Designing a minibinder against a Bacteroides AbiEi domain protein

The target is an AbiEi antitoxin C-terminal domain-containing protein from Bacteroides cellulosilyticus. The site is made of loops, with neighbouring helices and strands, and mixes hydrophobic with charged side chains. All structures and binding effects here are computed rather than measured.

Target sequence: MEDSISGKIRRRITKGRLGKIYFAKDFTDFGNDELINKALFRLEQNKVLVRLSHGIYLYPVIDKQLGLLYPAPDKIAKAIAKRDNARIIPTGSHAMNLLGLSTQVPMNVVYLTDGSPRKVNIGKRKILFKKTSPRNFEYKGKVIPLVVSALKEIGKENVSPDQMKQLEQILSQSEEKKILLNDANHAPAWIKKTILPLINKL

The starting design is a helical minibinder of 72 residues: MKKLEKEIKEAIKTIKVLLKELEELLRKYAKEAPNMSLIDRFFLQSDAKSTINNIEKIVDSPVKEVIKEIKK

Folding the sequences together gives this model.
């Protein structure tokens, strides 16, 4: 018996990991976009998949009592960015949390992107892609842009001694001093003044 | 109590799925750690913490029901 496109897609998904994010382009080997999108819609209607947003599907972990258990926001955001062929940088309170500069986990998980703006609901939380200038992606490394985003959220006069100590630890364990120095030159003046002494100690 | 035992079985089934996911994350970290950037480690740590939080939520409900049964 010849399998339908929907049956082939369902089998590929159900053989995969729970929590994986799927897009139509993951199934182009089975048919054209119209047929694939129709199959994904049917799988969502049959509760095999959960639609997170237009064209974005989750193969879910479902607990009987708690309901849908979402993957980490970073996992979802990275999958979307990869599909969009776009770059993302965590920002705001999310950047602070990732760096250990705050223990608070934000309800709105914000990323800067050079791709399309997006809003994706993940239960009570949201993933927000805010479009920004490509200049924000001109850093050579990955650490300084995240530190810049976190320090902007903290504010110039609000950086505590404990946060300074954490920043020193982050910088000492991250990237080559040459890369850190180069990227610090792209930072706002007050941020450069804050982190340059820490980098020079390396 | 058959209801409580069924709830425990279902919680354990979901926890086993999440433990498999956590194992894969930890093995990826161990394999790739020498070549991981700090940002990649943060993302992996974030994924692991989310999985652990989900396991904790699942365990919390049956534990509360067991405590209620004991206090009868």
């Amino acid at each position: 018996m010849e399998d339908s496109i929907s049956g082939k897609i369902r089998r590929r998904i159900t053989k995969g990991r729970l929590g994986k994010i799927y897009f139509a382009k993951d199934f182009t080997d089975f048919g054209n976009d119209e047929l694939i999108n129709k199959a994904l819609f049917r799988l969502e209607q049959n509760k095999v998949l959960v639609r997170l947003s237009h064209g974005i599907y989750l193969y879910p972990v479902i607990d009987k009592q708690l309901g849908l258990l979402y993957p980490a926001p970073d996992k979802i955001a990275k999958a979307i960015a990869k599909r969009d062929n776009a770059r993302i940088i965590p920002t705001g309170s999310h950047a602070m949390n990732l760096l250990g500069l705050s223990t608070q986990v934000p309800m709105n998980v914000v990323y800067l992107t050079d791709g399309s703006p997006r809003k994706v609901n993940i239960g009570k939380r949201k993933i927000l892609f805010k479009k920004t200038s490509p200049r924000n992606f001109e850093y050579k490394g990955k650490v300084i842009p995240l530190v810049v985003s976190a320090l902007k959220e903290i504010g110039k006069e609000n950086v505590s001694p404990d946060q300074m100590k954490q920043l020193e630890q982050i910088l000492s364990q991250s990237e080559e001093k040459k890369i850190l120095l180069n990227d610090a030159n792209h930072a706002p003046a007050w941020i450069k003044k804050t982190i340059l002494p820490l980098i020079n100690k390396l | 109590m058959k209801k409580l035992e069924k709830e425990i079985k279902e919680a354990i089934k979901t926890i086993k799925v999440l433990l498999k996911e956590l194992e894969e994350l930890l093995r990826k970290y161990a394999k790739e750690a020498p070549n991981m950037s700090l940002i990649d480690r943060f993302f992996l740590q974030s994924d692991a913490k989310s999985t652990i939080n989900n396991i904790e939520k699942i365990v919390d409900s049956p534990v509360k029901e067991v405590i209620k049964e004991i206090k009868k």

Each step mutates the incumbent, the best design so far, and is judged against it.

Step 1 makes Y29Q in binder helix 1. The starting design has no reliable placement on the target, so the partners of Tyr29 are unknown. The variant is predicted to perform on par with the incumbent and is not kept. It cannot be placed reliably either.

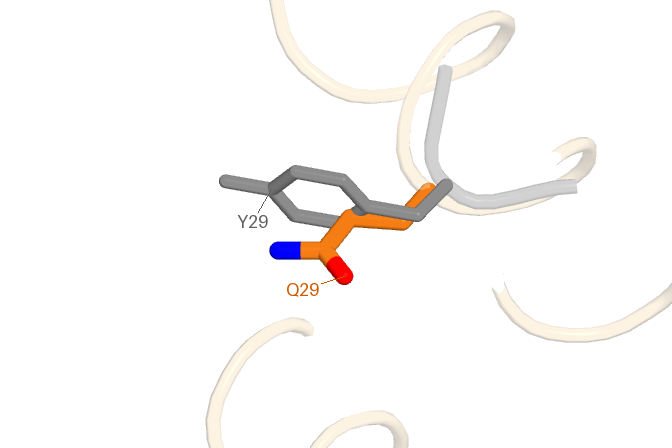
Y29Q is shown with the old side chain in gray and the new in orange, and no target residue (blue in the close-ups) is near enough to be drawn. Only one of the repeated predictions is pictured each time, with dashes for its possible hydrogen bonds; a bond that most other predictions lack is treated as absent in the text.

Step 2 makes E10L, replacing a helix 1 glutamate whose contacts are likewise unknown. Should it be adopted, the target is expected to be held more weakly, so it is dropped. The binding mode stays uncertain, and no contact explains the loss.

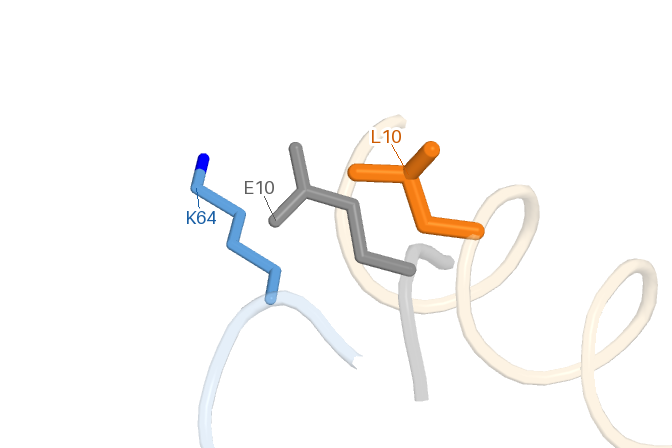
E10L is shown with target Lys64.

Step 3 makes E24D/L38K, shortening an acid in helix 1 and putting a charge in helix 2, both at positions without known partners. The modelled association seems to deteriorate, and the pair is discarded. There is still no dependable complex, and this step cannot separate the two mutations.

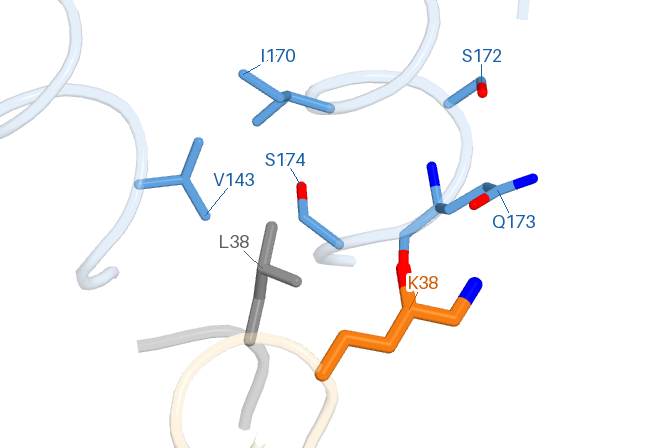
L38K is shown with target Val143, Ile170, Gln173 and Ser174.

Step 4 makes D47E, lengthening a helix 2 acid that has no assignable contacts. The predicted interaction gains strength over the incumbent, and D47E is carried forward. The binder now takes a defined position, with Glu47 against target Ala72 and Lys75. The extra methylene may help it reach this surface, where a lysine is a suitable neighbour for an acid.

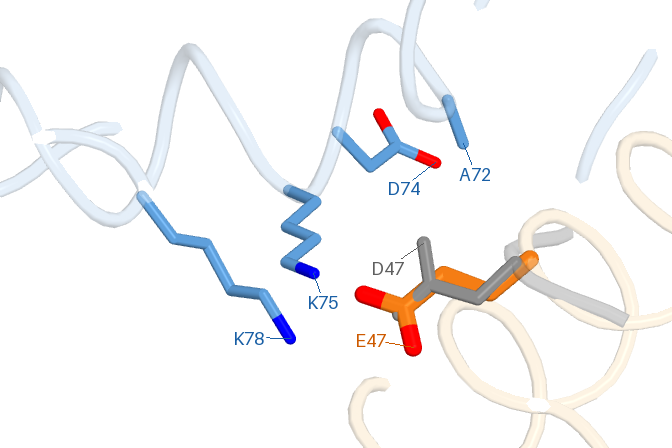
D47E is shown with target Ala72, Asp74, Lys75 and Lys78.

Step 5 makes T14K in helix 1, where the threonine grazes target Val61, Ile62, Asp63 and Leu69. The computed call is worse, and Thr14 stays. The binder loses its defined placement, which suggests that a long, charged side chain fits poorly against this loop.

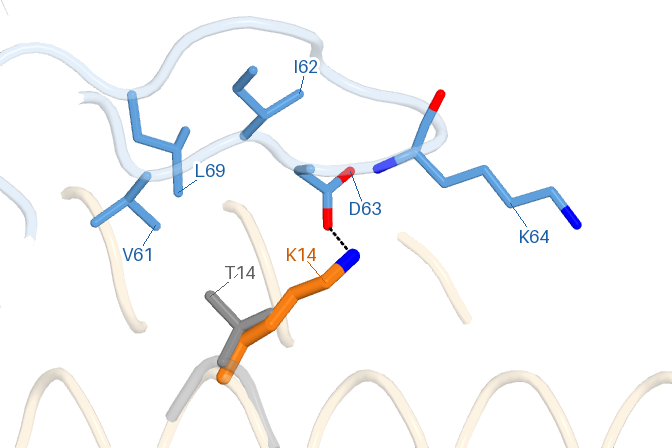
T14K is shown with target Val61, Ile62, Asp63, Lys64 and Leu69.

Step 6 makes F43Q in helix 2, where the ring rests on target Asp74, Lys78 and Pro90. The variant is predicted to perform about as well as the incumbent, which stands. Gln43 meets target Asp74 and Leu98 and hydrogen bonds to Lys78, which also gains a salt bridge from binder Asp40. Binder Ser46, Ser50 and Ile58 lose contacts, however, so gains and losses may cancel.

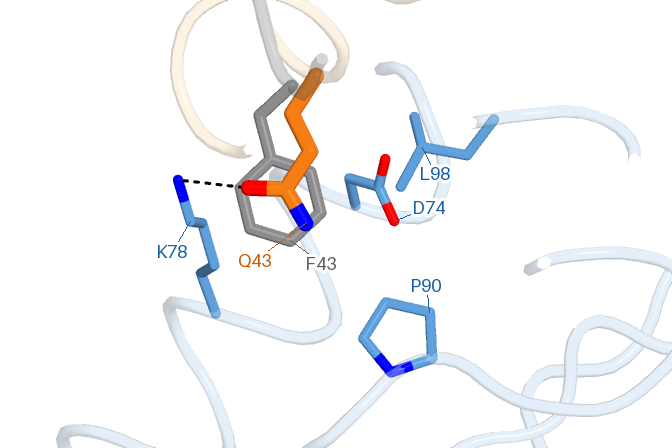
F43Q is shown with target Asp74, Lys78, Pro90 and Leu98.

Step 7 makes F42L at the adjacent phenylalanine, which lies against target Leu99. With this mutation the target is expected to be held more tightly, and it is adopted. Leu42 only brushes target Leu98, Leu99 and Leu146, while binder Arg41 gains a hydrogen bond to the backbone of target Gln173. The smaller side chain may let this part of the helix settle better.

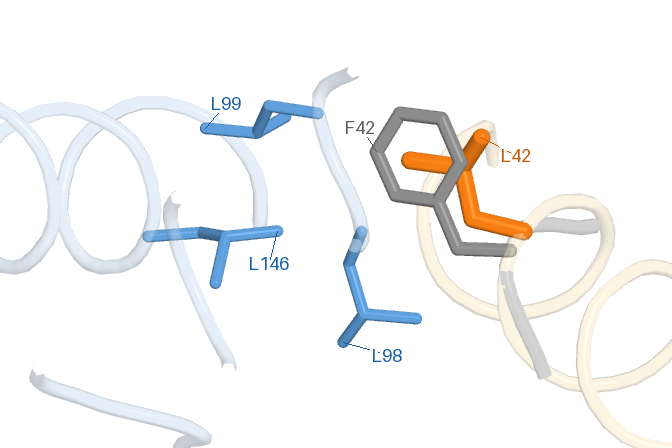
F42L is shown with target Leu98, Leu99 and Leu146.

Step 8 makes E10Q/S61N. Binder Glu10 leans on target Lys64, and Ser61, in helix 2, just reaches target Gln65. The modelled association seems to hold, and neither mutation is kept. Both new amides touch those same partners only lightly, so they apparently add little.

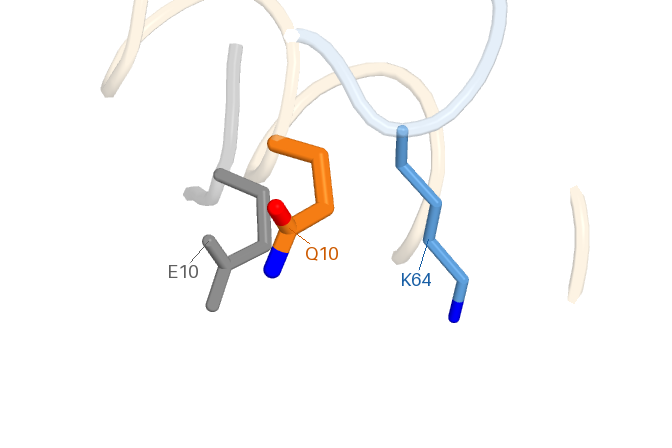
E10Q is shown with target Lys64.

Step 9 makes S61N alone, again starting from the serine's faint contact with target Gln65. The predicted interaction keeps the strength of the incumbent, and Ser61 remains. Asn61 now hydrogen bonds to Gln65, but such a bond may be worth little more than the bonds to water it replaces.

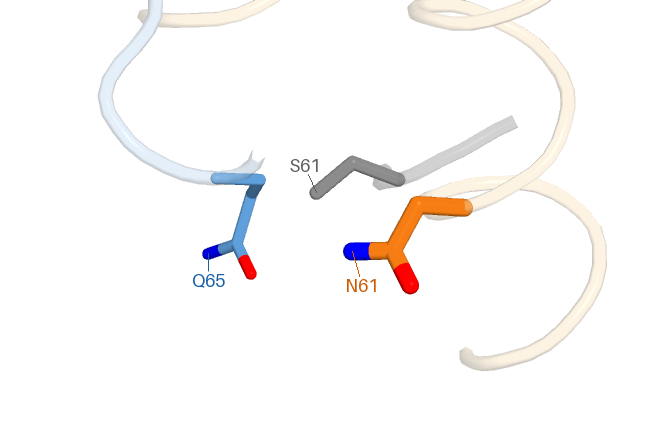
S61N is shown with target Gln65.

Step 10 makes S50T in helix 2, where the serine sits on target Ala72. The computed call is better, and S50T joins the incumbent. Thr50 keeps the same partner, while binder Asp40 gains a salt bridge to target Lys78 and binder Ile39 leaves target Leu146. The added methyl group may give a snugger fit and shift the helix a little.

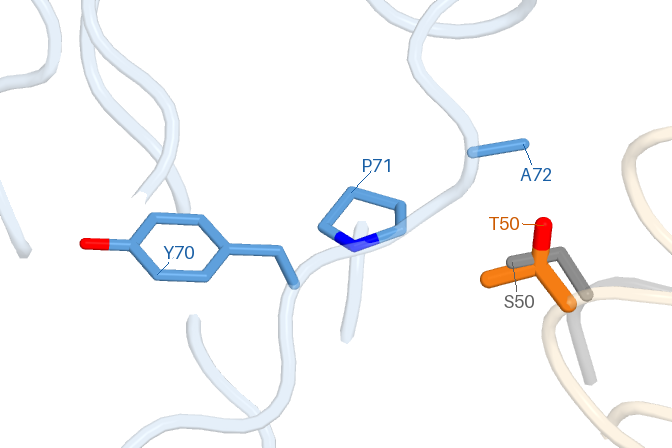
S50T is shown with target Tyr70, Pro71 and Ala72.

Step 11 makes N54W/E65N in helix 2. Asn54 contacts target Leu69 and hydrogen bonds to the backbone of Tyr70, whereas binder Glu65 has no lasting partner. The variant is predicted to perform better than the incumbent, and both mutations go forward. Trp54 retains the asparagine's interactions and adds target Leu66, binder Val17 comes against target Val61, and binder Asn65 makes no stable contact. An indole can both cover leucines and donate a hydrogen bond, which offers a plausible explanation, but neither mutation is tested alone.

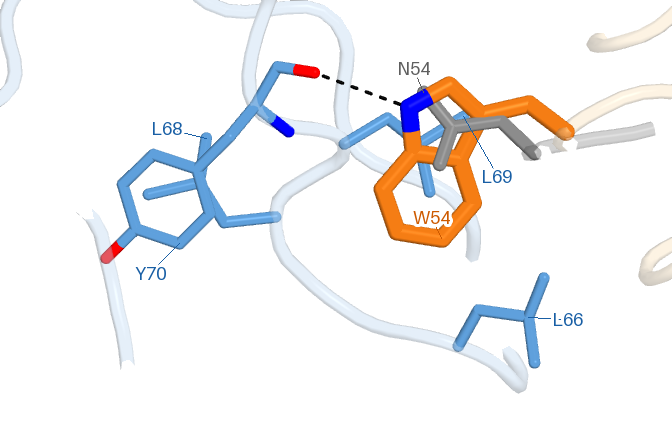
N54W is shown with target Leu66, Leu68, Leu69 and Tyr70.

Step 12 makes F43D, removing a ring that now covers target Asp74, Lys78, Pro90 and Leu98. Should it be adopted, the target is expected to be held more weakly, so Phe43 stays. Asp43 forms a salt bridge with target Lys78 but lies close to Asp74, and binder Thr14 and Val17 lose packing. Since neutral glutamine is tolerated in step 6, repulsion between the acids is a likelier cause than loss of the ring alone.

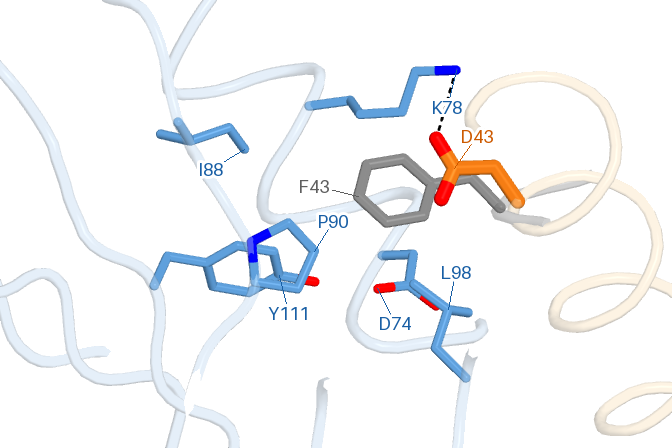
F43D is shown with target Asp74, Lys78, Ile88, Pro90 and Leu98.

Step 13 makes T50H, replacing the threonine on target Ala72. The modelled association seems unchanged, and Thr50 is retained. His50 lies against target Pro71 and Ala72 and hydrogen bonds to the backbone of Tyr70 and Ala72, while binder Glu47 picks up target Ala72 and a salt bridge to Lys78. The cost of burying a larger polar group may offset these additions.

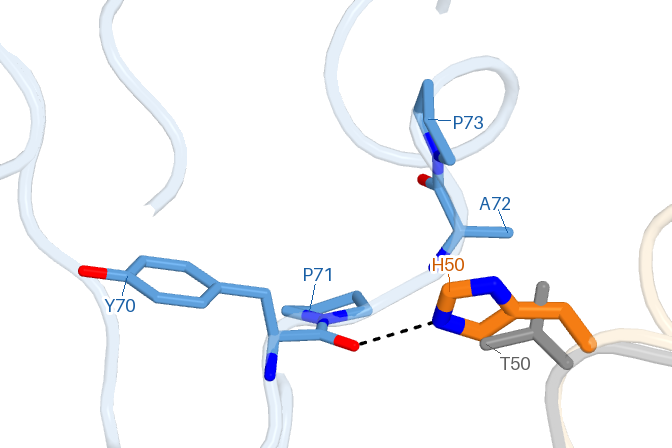
T50H is shown with target Tyr70, Pro71, Ala72 and Pro73.

Step 14 makes E24D by itself, where the glutamate lies along target Arg17 and forms a salt bridge with it. The predicted interaction keeps its strength, and the incumbent stands. Asp24 preserves the bridge and binder Lys20 now contacts the arginine, so either acid appears to serve.

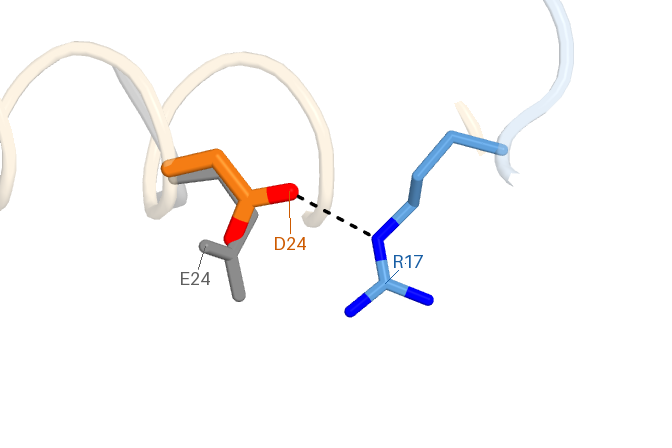
E24D is shown with target Arg17.

Step 15 makes E21W in helix 1, where the glutamate skims target Arg17 and Leu18. The computed call is no real difference, and the mutation is left out. Trp21 covers target Leu18, Gly19 and Val61 and hydrogen bonds to the Leu18 backbone, and binder helix 2 gains contacts too. However, binder Thr14 loses target Asp63 and binder Val17 loses target Val61, so the bulky ring may simply trade one set of contacts for another.

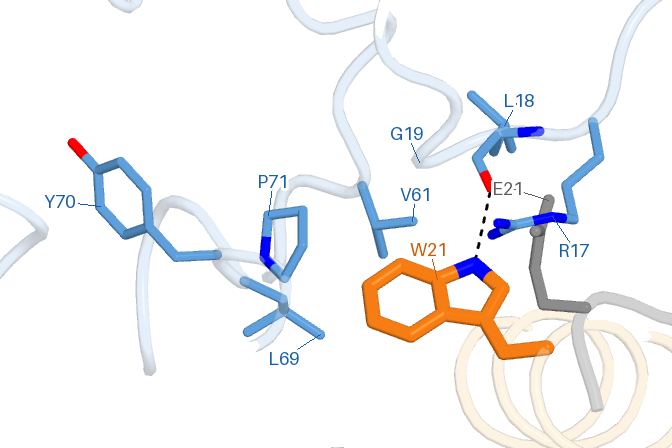
E21W is shown with target residues including Arg17, Leu18, Gly19 and Val61.

Step 16 makes E21I, replacing the same glutamate beside target Arg17 and Leu18. The variant is predicted to perform better and becomes the incumbent. Ile21 makes only light contact with target Leu18 and Val61, and binder Ser61 gains a hydrogen bond to target Gln65. A compact nonpolar residue probably suits this hydrophobic patch better than a charge, without displacing its neighbours as tryptophan does.

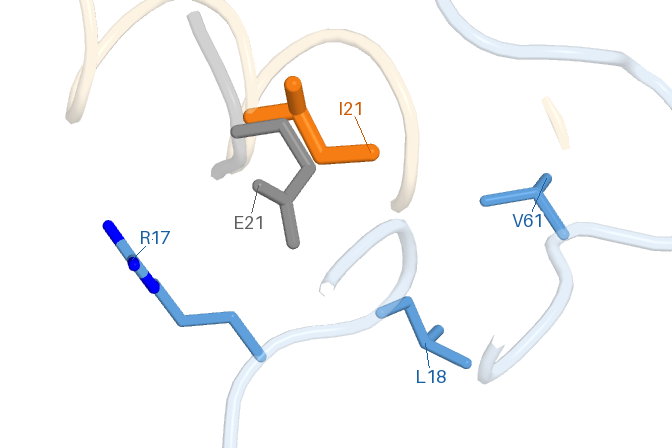
E21I is shown with target Arg17, Leu18 and Val61.

Step 17 makes E10D, shortening the acid that rests on target Lys64. The target is expected to be held about equally tightly, and Glu10 stays. Asp10 still meets the lysine, which may be enough, although binder Ser61 loses its hydrogen bond to target Gln65.

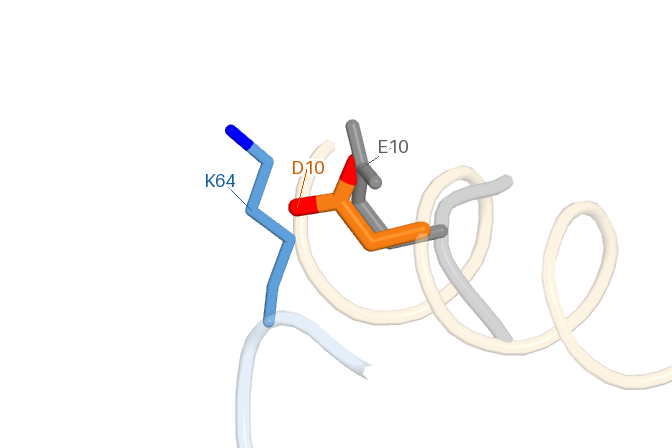
E10D is shown with target Lys64.

Step 18 makes V17Q in helix 1, where the valine contacts target Leu18 and Val61. The modelled association seems to hold, and the mutation is not taken up. Gln17 keeps only target Leu18, but binder Leu18 closes on target Val61 and binder Ile21 on target Leu18, which may compensate.

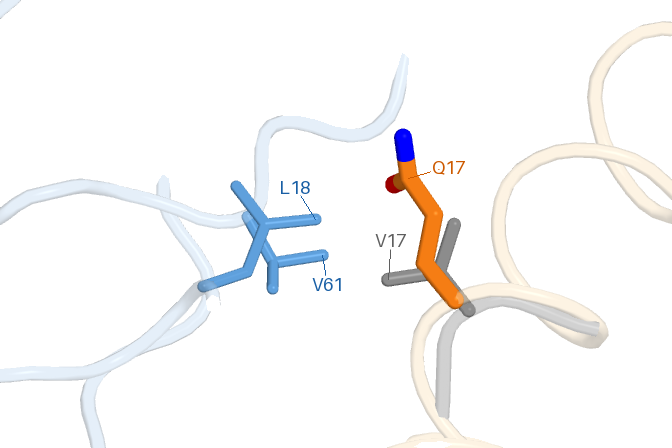
V17Q is shown with target Leu18 and Val61.

The best design overall is the incumbent from step 16: MKKLEKEIKEAIKTIKVLLKILEELLRKYAKEAPNMSLIDRLFLQSEAKTTINWIEKIVDSPVKNVIKEIKK

It carries E21I/F42L/D47E/S50T/N54W/E65N, has a confidently modelled interface, and is predicted to bind far better than the starting design.

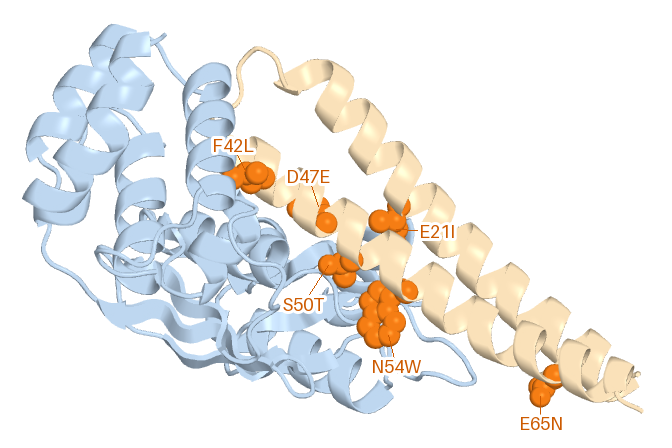
The final complex is shown with the target in pale blue, the binder in pale orange and the side chains that differ from the start as orange spheres.

The predictions favor a binder whose helix 2 runs across the target from Leu66 to Lys78 and onto Leu98. They prefer glutamate to aspartate at binder position 47, beside target Lys75; leucine to phenylalanine at 42, by target Leu98; and threonine to serine at 50, over target Ala72, with histidine doing about as well as threonine. Position 43 takes phenylalanine or glutamine, and binder Asp40 pairs with target Lys78. Tryptophan at 54 covers target Leu66 and Leu69 while bonding to the Tyr70 backbone, though its benefit is seen only together with E65N.

On binder helix 1, the predictions favor isoleucine at 21, near target Leu18 and Val61, and threonine at 14, against target Asp63. Either acid serves at 24, facing target Arg17, and an acid or amide at 10, facing target Lys64. They argue against lysine at 14, aspartate at 43 next to target Asp74 and, on evidence from before the binder has a defined placement, leucine at 10. Lysine at 38 is also suspect, since the leucine there ends up against target Val143 and Ser174, but it is never tested alone. Extra hydrogen bonds or added bulk do not by themselves ensure better predicted binding, whereas several of the gains come from small changes in side-chain length and shape.